Mutations in an antibody Fv against a Sphingomonas toxin

The target is a PemK-like, MazF-like toxin of a type II toxin-antitoxin system from Sphingomonas.

Target sequence: MEDEILRGDVVSAAIGSGFGGKPRPFIAVQSDRYPTDRVILVGCTSVIDAQFPFRPVLLPLPTNGLELRCQVMIDIPVSSYRSKISRRIGRLNASELAEIDSALLIVLGFADV

Starting Fv, numbered sequentially along each chain: VH: QVQLQESGGDLVKPGGSLRLSCAASGFIIIFYTMNWVRQAPGKGLEWLSSIMGANGITNYADSVKGRFTISRDNAKNSLYLQMNSLRAEDTAVYYCARNQYPFSLLSPLEYWGQGTLVTVSS VL: QSALTQPPSASGSPGQSVTISCTGTSSDVVGMKYASWYQQHPGKAPKLMIYEASKRPSGVPDRFSGSKSGNTASLTVSGLQAEDEADYFCSSHTRNDRIVFGGGTKLTVL

Predicted complex (target, then binder):
């Protein structure tokens, strides 16, 4: 049914009660080398909250499919069945994904900071 | 309160070296792309270099690539520019500047320091 | 030569409006959607006035407005005041994640 979801894809989904239940963009962050029935995602919100300075801010580009400037909640990764993803709406370019990777390393404690 | 303060500008001879510093306060430097921008007397702004968050990916303008090195010290919350093989055309006020949003390369330069003057002259 | 072209000067009388253009001249510029405008008074650091082509940072008066059309960004200063006399620089990004500035426009209030 749905196309394969690859790392860096931007998808639309309504995942988790903690996200208000509305469809929102998510970024796939699971390695393509380890496909399972699930995919690890991080959600996006249009609310840019300065209380979370460790969260990246992505700007809309035709290639990423985002409609609004958004804050990426890299501190709230979720695991979702691939079948629950509504659609792929875009893809992050290399520079955007590098920003996400940098933030993940810090928040997950792999960076010496 | 976000603040940036450059230091280390000086008079140097052509071929010489100089290291500029930028002390940051009011934010954690590793969360932001940091930049160096210069302005020659009576001229416009020229972006020189950037360094991304924790991954430390750097970028340089062609005019300085191979001669200038951007770096940072996370413990001191400070940004640096090592300038080697200096030329007369490197004479300028040098600014450090921070992107508007964390981990956001396309965001503009919202915060600037006061600048430090580098003069390259015999 | 800059990848962004601005007129070298602009002028207007107090209370009038002036518009400064900024046109991308290189295929390496990612367009004007994320164009920014900076104001610089003599001896001072640049100040961000407009970002994302049309948005104002907090503290910037609403008489400063920005727009874009095609490959051109525009800064309009309405209700000109003497303090608006300054240099104005546009900026955008390249595909290689570099920042480019226009050559600057000296705005004179007559």
């Amino acid at each position: 049914m749905e196309d394969e979801i690859l790392r860096g894809d931007v998808v639309s989904a309504a995942i988790g009660s903690g996200f208000g239940g509305k469809p929102r963009p998510f970024i796939a962050v699971q390695s393509d080398r380890y496909p399972t029935d699930r995919v690890i995602l991080v959600g996006c919100t249009s609310v840019i909250d300065a209380q979370f300075p460790f969260r990246p801010v992505l700007l809309p580009l035709p290639t990423n499919g985002l409609e609004l400037r958004c804050q990426v909640m890299i501190d709230i990764p979720v695991s979702s069945y691939r079948s629950k993803i509504s659609r792929r709406i875009g893809r992050l370019n290399a520079s955007e994904l590098a920003e996400i990777d940098s933030a993940l390393l810090i928040v997950l404690g792999f960076a010496d900071v | 309160q976000v603040q940036l303060q450059e230091s280390g500008g000086d008079l140097v001879k052509p071929g010489g070296s100089l290291r500029l510093s930028c002390a940051a306060s009011g934010f954690i430097i590793i969360f932001y792309t940091m930049n160096w921008v210069r302005q020659a007397p009576g001229k416009g702004l020229e972006w020189l270099s950037s360094i991304m968050g924790a991954n430390g990916i750097t970028n340089y303008a062609d005019s300085v690539k191979g001669r200038f090195t951007i770096s940072r010290d996370n413990a001191k919350n400070s940004l640096y520019l090592q300038m080697n093989s200096l030329r007369a055309e490197d004479t300028a006020v040098y600014y450090c500047a921070r992107n508007q949003y964390p981990f956001s390369l396309l965001s503009p330069l919202e915060y600037w320091g006061q600048g430090t003057l580098v003069t390259v002259s015999s | 030569q800059s990848a962004l072209t601005q007129p070298p000067s602009a002028s207007g009388s107090p209370g009038q409006s002036v518009t400064i253009s900024c046109t991308g001249t290189s295929s390496d510029v990612v367009g004007m959607k994320y164009a920014s405008w900076y104001q610089q008074h003599p001896g001072k650091a640049p100040k961000l006035m407009i970002y994302e082509a049309s948005k104002r940072p907090s503290g910037v008066p609403d008489r400063f407005s920005g727009s874009k059309s095609g490959n051109t960004a525009s800064l309009t200063v309405s209700g000109l005041q003497a303090e608006d006399e300054a240099d104005y620089f546009c900026s955008s990004h390249t595909r290689n994640d570099r920042i480019v500035f226009g050559g600057g426009t000296k705005l004179t209030v007559l």

All structures and outcomes here are computed predictions, not measurements.

Round 1 applies VH L106->Q and S107->E to the starting design, the first reference. In CDR-H3, VH L106 rests against target L59 and L61, and VH S107 grazes target L59. Put simply, the pair is predicted to make the Fv stick much less tightly. The variant cannot be placed reliably, perhaps because polar and charged groups suit this leucine patch poorly.

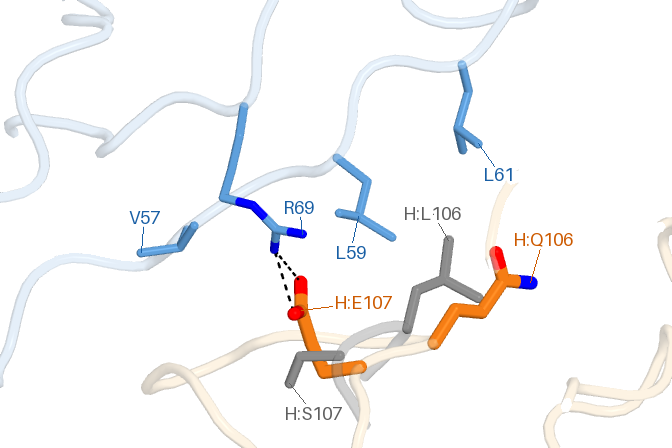
VH L106->Q and S107->E near target L59 and L61, with old side chains gray, new ones orange and target residues blue. These views use one predicted model apiece and draw its polar contacts as dashes; the discussion ignores those that don't recur across predictions.

Round 2 makes VH F103->R, S104->T and L105->M. VH F103 sits among target F54, P56, E99, S102, A103 and I106. VH S104 hydrogen-bonds to the target V57 backbone, and the backbones of VH S104 and L105 bond to target E99. Predicted binding strength is far below the reference's. No dependable pose emerges; arginine in a largely nonpolar pocket is one plausible cause.

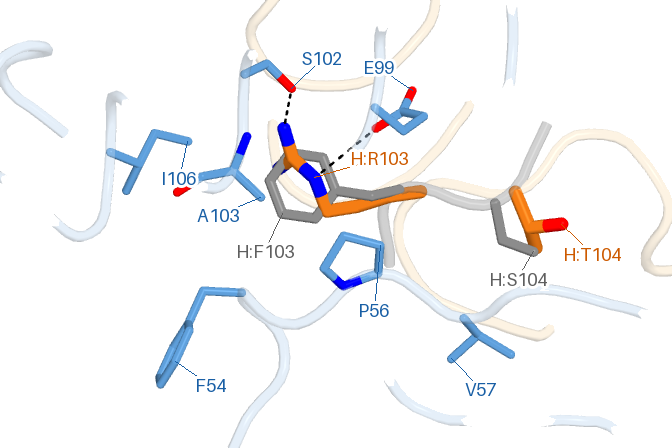
VH F103->R and S104->T with target F54, P56, V57, E99 and I106.

Round 3 pairs VH P102->V with L106->M. The proline touches target P53 and forms a backbone-to-backbone hydrogen bond with target V57, while the leucine covers target L59 and L61. The predicted effect is strongly unfavorable. The binding mode becomes uncertain although both replacements are hydrophobic, suggesting that loop shape matters too.

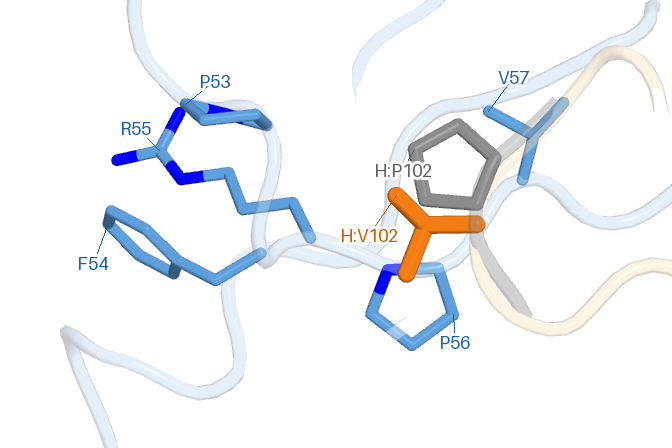
VH P102->V beside target P53 through V57.

Round 4 combines VH Y101->M and VL D97->Y. The tyrosine lies against target I48, V57 and R69 and hydrogen-bonds to that arginine; the aspartate bonds to target S95. Should these mutations be adopted, the target is expected to be held far more weakly. The model offers no trustworthy complex, and losing either the ring or the carboxylate could be responsible.

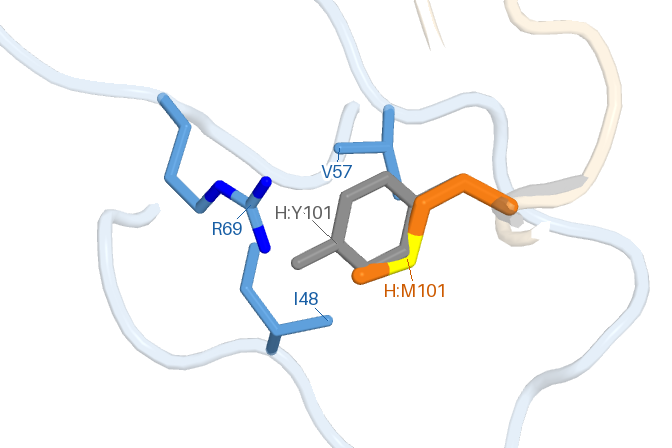
VH Y101->M with target I48, V57 and R69.

Round 5 concerns VH F31, a CDR-H1 residue touching target P53, F54 and I106, and framework VL Y51, which brushes target R69. What is modeled is VH F31->W with VL Y51->T, and it appears to impair binding. The tryptophan keeps target P53 and F54 but misses I106, and the threonine makes no lasting contact. The larger ring may fit less well.

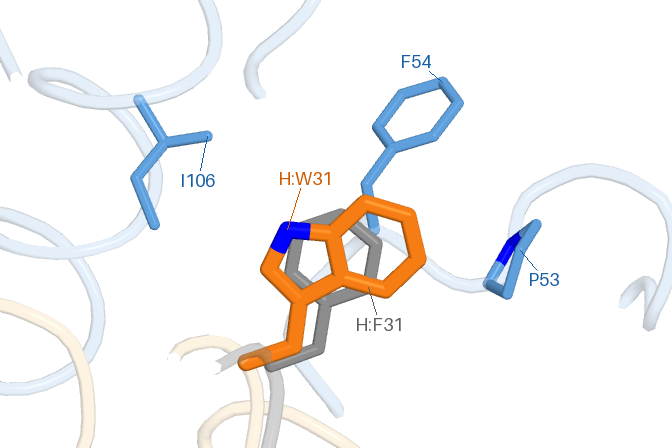
VH F31->W with target P53, F54 and I106.

Round 6 tries VH S104->A, at the serine bonded to target V57, and VH L106->D, at the leucine on target L59 and L61. Were the Fv to take on both, the predicted result would be a large loss of binding. No pose is convincing. Deleting a hydroxyl and setting a charge against leucines could each be costly.

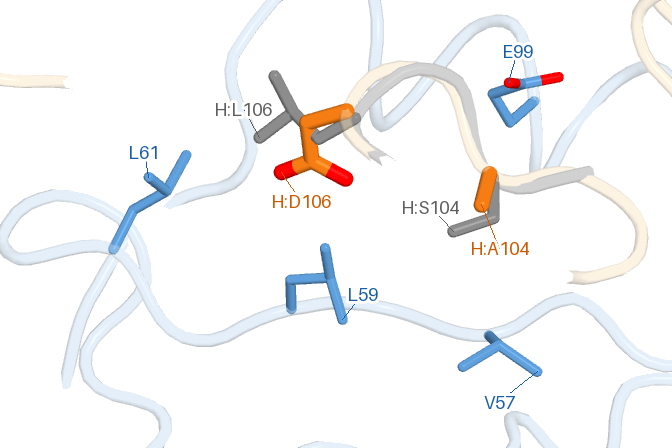
VH S104->A and L106->D laid onto the reference pose, near target V57, L59 and L61.

Round 7 introduces VH T33->Y and S104->F. The threonine just reaches target E99, and the serine nestles against target V57. Put simply, the Fv is predicted to grip much less tightly. Its placement is unresolved, possibly because there is too little room for the added rings.

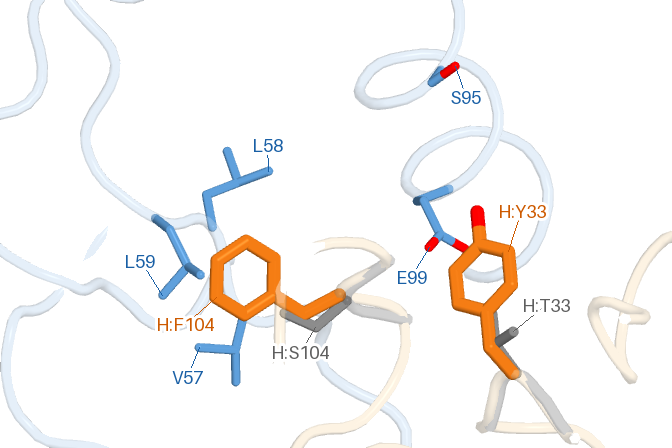
VH T33->Y and S104->F laid onto the reference pose, near target V57, L59 and E99.

Round 8 makes VH I30->V and F103->I. The isoleucine touches target I106 and V113, and the phenylalanine fills the pocket between the target's F54 loop and S102 helix. Computed binding strength falls far below the reference's. Without a reliable structure, one can only infer that smaller side chains leave these surfaces underfilled.

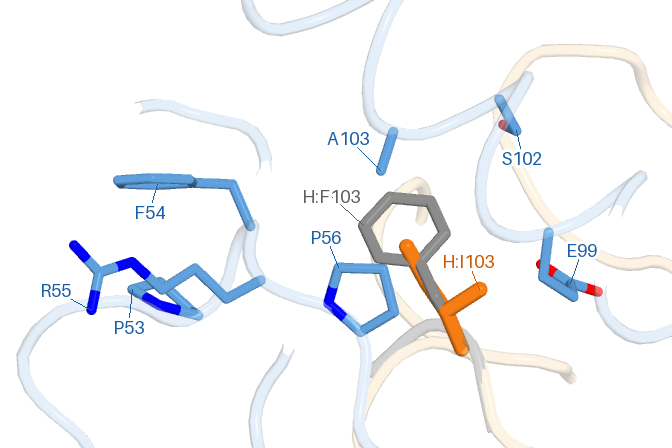
VH F103->I with target F54, P56, S102 and A103.

Round 9 joins VH F31->Y, at the ring on target P53, F54 and I106, with VH S104->I, beside target V57. The prediction is heavily unfavorable, and no credible pose remains. Threonine, alanine, phenylalanine and isoleucine at VH 104 all appear in much poorer variants, which hints at a need for serine, though none is tested alone.

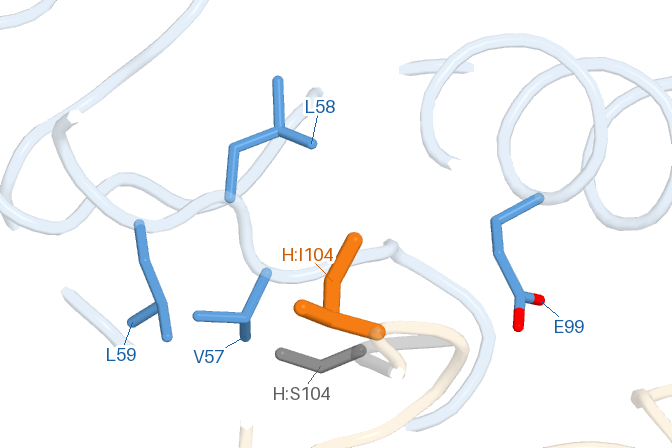
VH S104->I with target V57, L58, L59 and E99.

Round 10 applies VH N55->I and VL R95->A. The CDR-H2 asparagine hydrogen-bonds to the target A98 backbone and, through its own backbone, to target S102. The arginine has no persistent contact. Should both be adopted, the target is predicted to be held more tightly, and this variant becomes the reference. VH I55 only skims target L105, and VL A95 stays clear. VH L105 now leans on target E99, while VH S104 loses its bond to that residue. These contacts do not explain the gain.

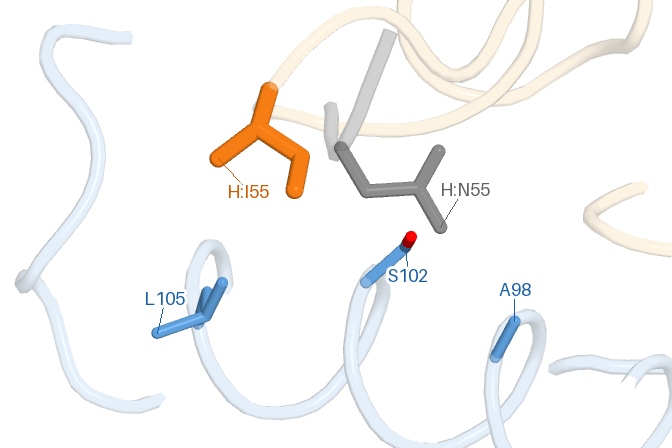
VH N55->I with target A98, S102 and L105.

Round 11 changes VH F31, on target P53, F54 and I106, and VL E52, which forms a salt bridge with target R69. The modeled pair, VH F31->I and VL E52->W, appears to impair binding severely. The complex is poorly defined. Losing the aromatic ring may hurt, as may leaving target R69 near VL K55 without a countercharge.

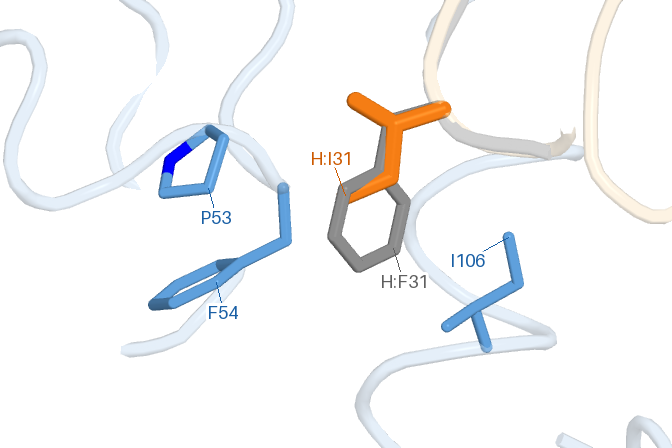
VH F31->I laid onto the reference pose, with target P53, F54 and I106.

Round 12 makes VH G53->F, where glycine grazes target S102, and VL E52->Q, at the salt bridge to target R69. Were the Fv to carry both, the expected result would be a steep loss of binding. No reliable pose is found. Glutamine keeps the size of glutamate but not its charge, and the phenylalanine may crowd the target helix.

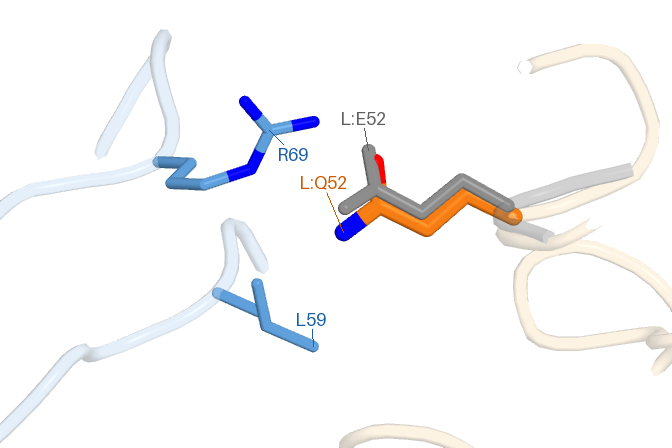
VL E52->Q laid onto the reference pose, with target L59 and R69.

Round 13 combines VH G53->N, VH A54->L and VL M32->F. The glycine lightly meets target S102, the alanine touches target L105 and I106, and the methionine has no stable contact. Put simply, the trio is predicted to make the Fv stick more tightly, and it becomes the reference. VH N53 hydrogen-bonds to target E99. VH L54 spreads over target S102, L105, I106 and A111, with a backbone bond to S102, while VL F32 remains unengaged. VL V30 gains target L61 and VH L105 gains target E96, but VH I30 leaves target I106, and VH M52 and F103 ease off target E99. Fuller coverage of the helix probably helps, though no mutation is isolated.

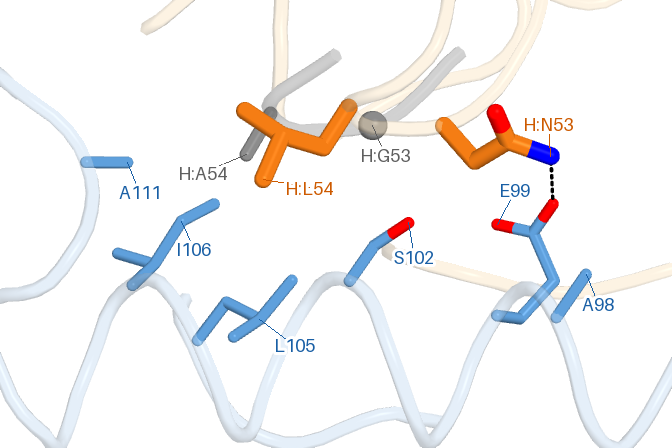
VH G53->N and A54->L with target E99, S102, L105, I106 and A111.

Round 14 tries VH I30->V, at the contact with target V113, and VH N53->F, at the hydrogen bond to target E99. Predicted binding strength is far lower than the reference's, and the pose is uncertain. As in round 12, phenylalanine may be too bulky at VH 53, but the valine also featured in a poor variant in round 8.

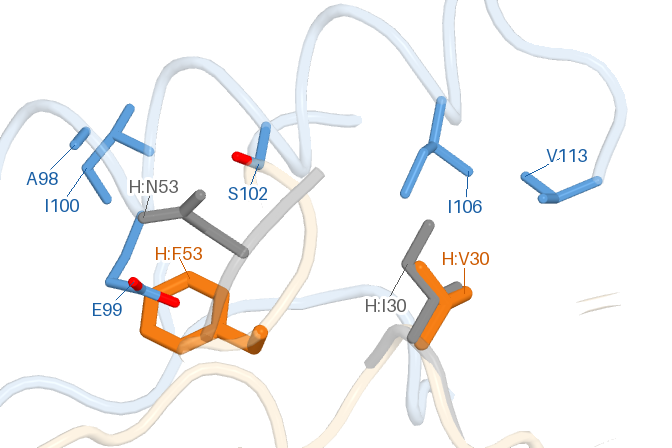
VH I30->V and N53->F laid onto the reference pose, with target E99, S102 and V113.

Round 15 makes VH M52->F, F103->Y and L106->F. The methionine brushes target E99, the phenylalanine occupies its pocket beside target F54 and I106, and the leucine touches target L61. The computed effect is unfavorable. VH F52 and Y103 both contact target E99, and VH N53 adds bonds to target A98 and S102. However, VH Y103 loses target I106, and although VH F106 keeps target L61, VL V30 lets it go. The lost nonpolar contacts may outweigh the gains.

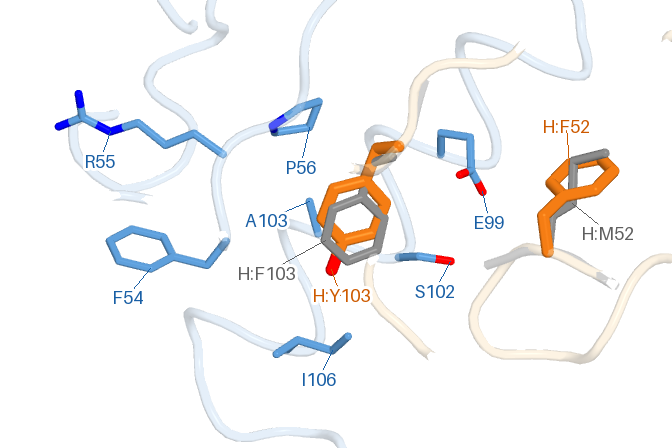
VH M52->F and F103->Y with target F54, P56, E99 and I106.

Round 16 applies VH Y101->L, F103->Y and L106->Y. The original residues cover target I48, V57 and R69, the target F54 pocket, and target L61, respectively. Should these be adopted, the modeled hold on the target is far weaker. VH L101 retains only target V57, VH Y103 again trades target I106 for E99, and VH Y106 stays on target L61. VH N53 also loses its bond to target E99. The missing ring at VH 101 may explain why the drop exceeds that of round 15.

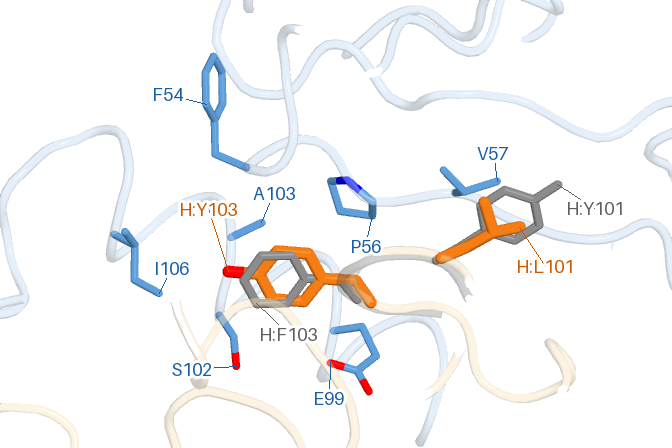
VH Y101->L and F103->Y with target F54, V57, E99 and I106.

Round 17 concerns VH I55 and S107, which only graze target S102 and L59, respectively. What is modeled is VH I55->R with S107->T, and it appears to enhance binding, making this the reference. The arginine merely skims target A98 and S102, while the threonine settles against target L59, plausibly through its added methyl. The gain comes despite lost hydrogen bonds from VH Y101 to target R69 and from VH S104 to target V57, so neither seems essential.

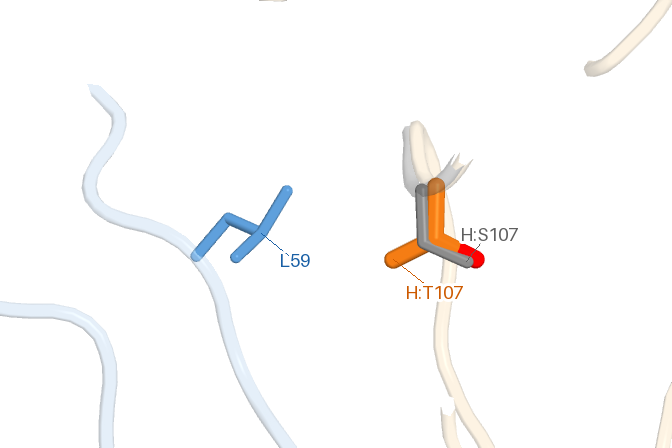
VH S107->T beside target L59.

The best design carries VH G53->N, A54->L, N55->R and S107->T with VL M32->F and R95->A. It has a confidently modeled interface and is predicted to bind far better than the start.

Final sequence: VH: QVQLQESGGDLVKPGGSLRLSCAASGFIIIFYTMNWVRQAPGKGLEWLSSIMNLRGITNYADSVKGRFTISRDNAKNSLYLQMNSLRAEDTAVYYCARNQYPFSLLTPLEYWGQGTLVTVSS VL: QSALTQPPSASGSPGQSVTISCTGTSSDVVGFKYASWYQQHPGKAPKLMIYEASKRPSGVPDRFSGSKSGNTASLTVSGLQAEDEADYFCSSHTANDRIVFGGGTKLTVL

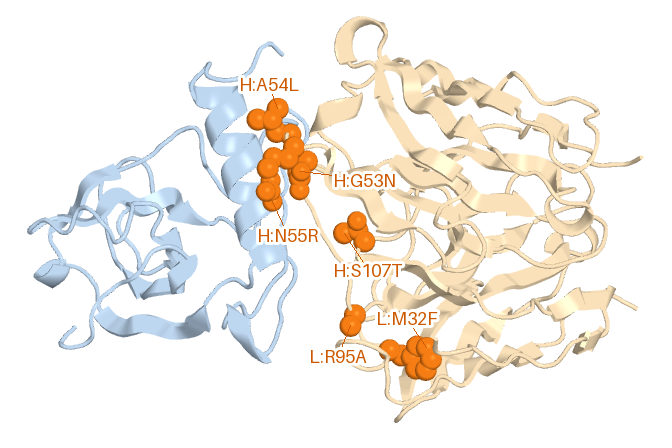
The final complex, with the target pale blue, the Fv pale orange and side chains that differ from the start as orange spheres.

The predictions favor keeping the CDR-H3 core: VH Y101 across target I48, V57 and R69, P102 and a small S104 along target V57, F103 between the target's F54 loop and S102 helix, and L106 on target L61. They also favor VH F31 on target P53, F54 and I106, VH I30 on target V113, and the acidic VL E52 and D97 facing target R69 and S95. Since mutations always come in groups, each preference is an inference.

The predicted gains lie around this core, with asparagine at VH 53 for target E99, leucine at VH 54 for target L105, I106 and A111, and threonine at VH 107 for target L59. VH 55 accepts very different side chains. The predictions argue against replacing the core aromatics, even with other aromatics, adding bulky rings at VH 53 or 104, placing charge against target L59 and L61, or removing the countercharge to target R69.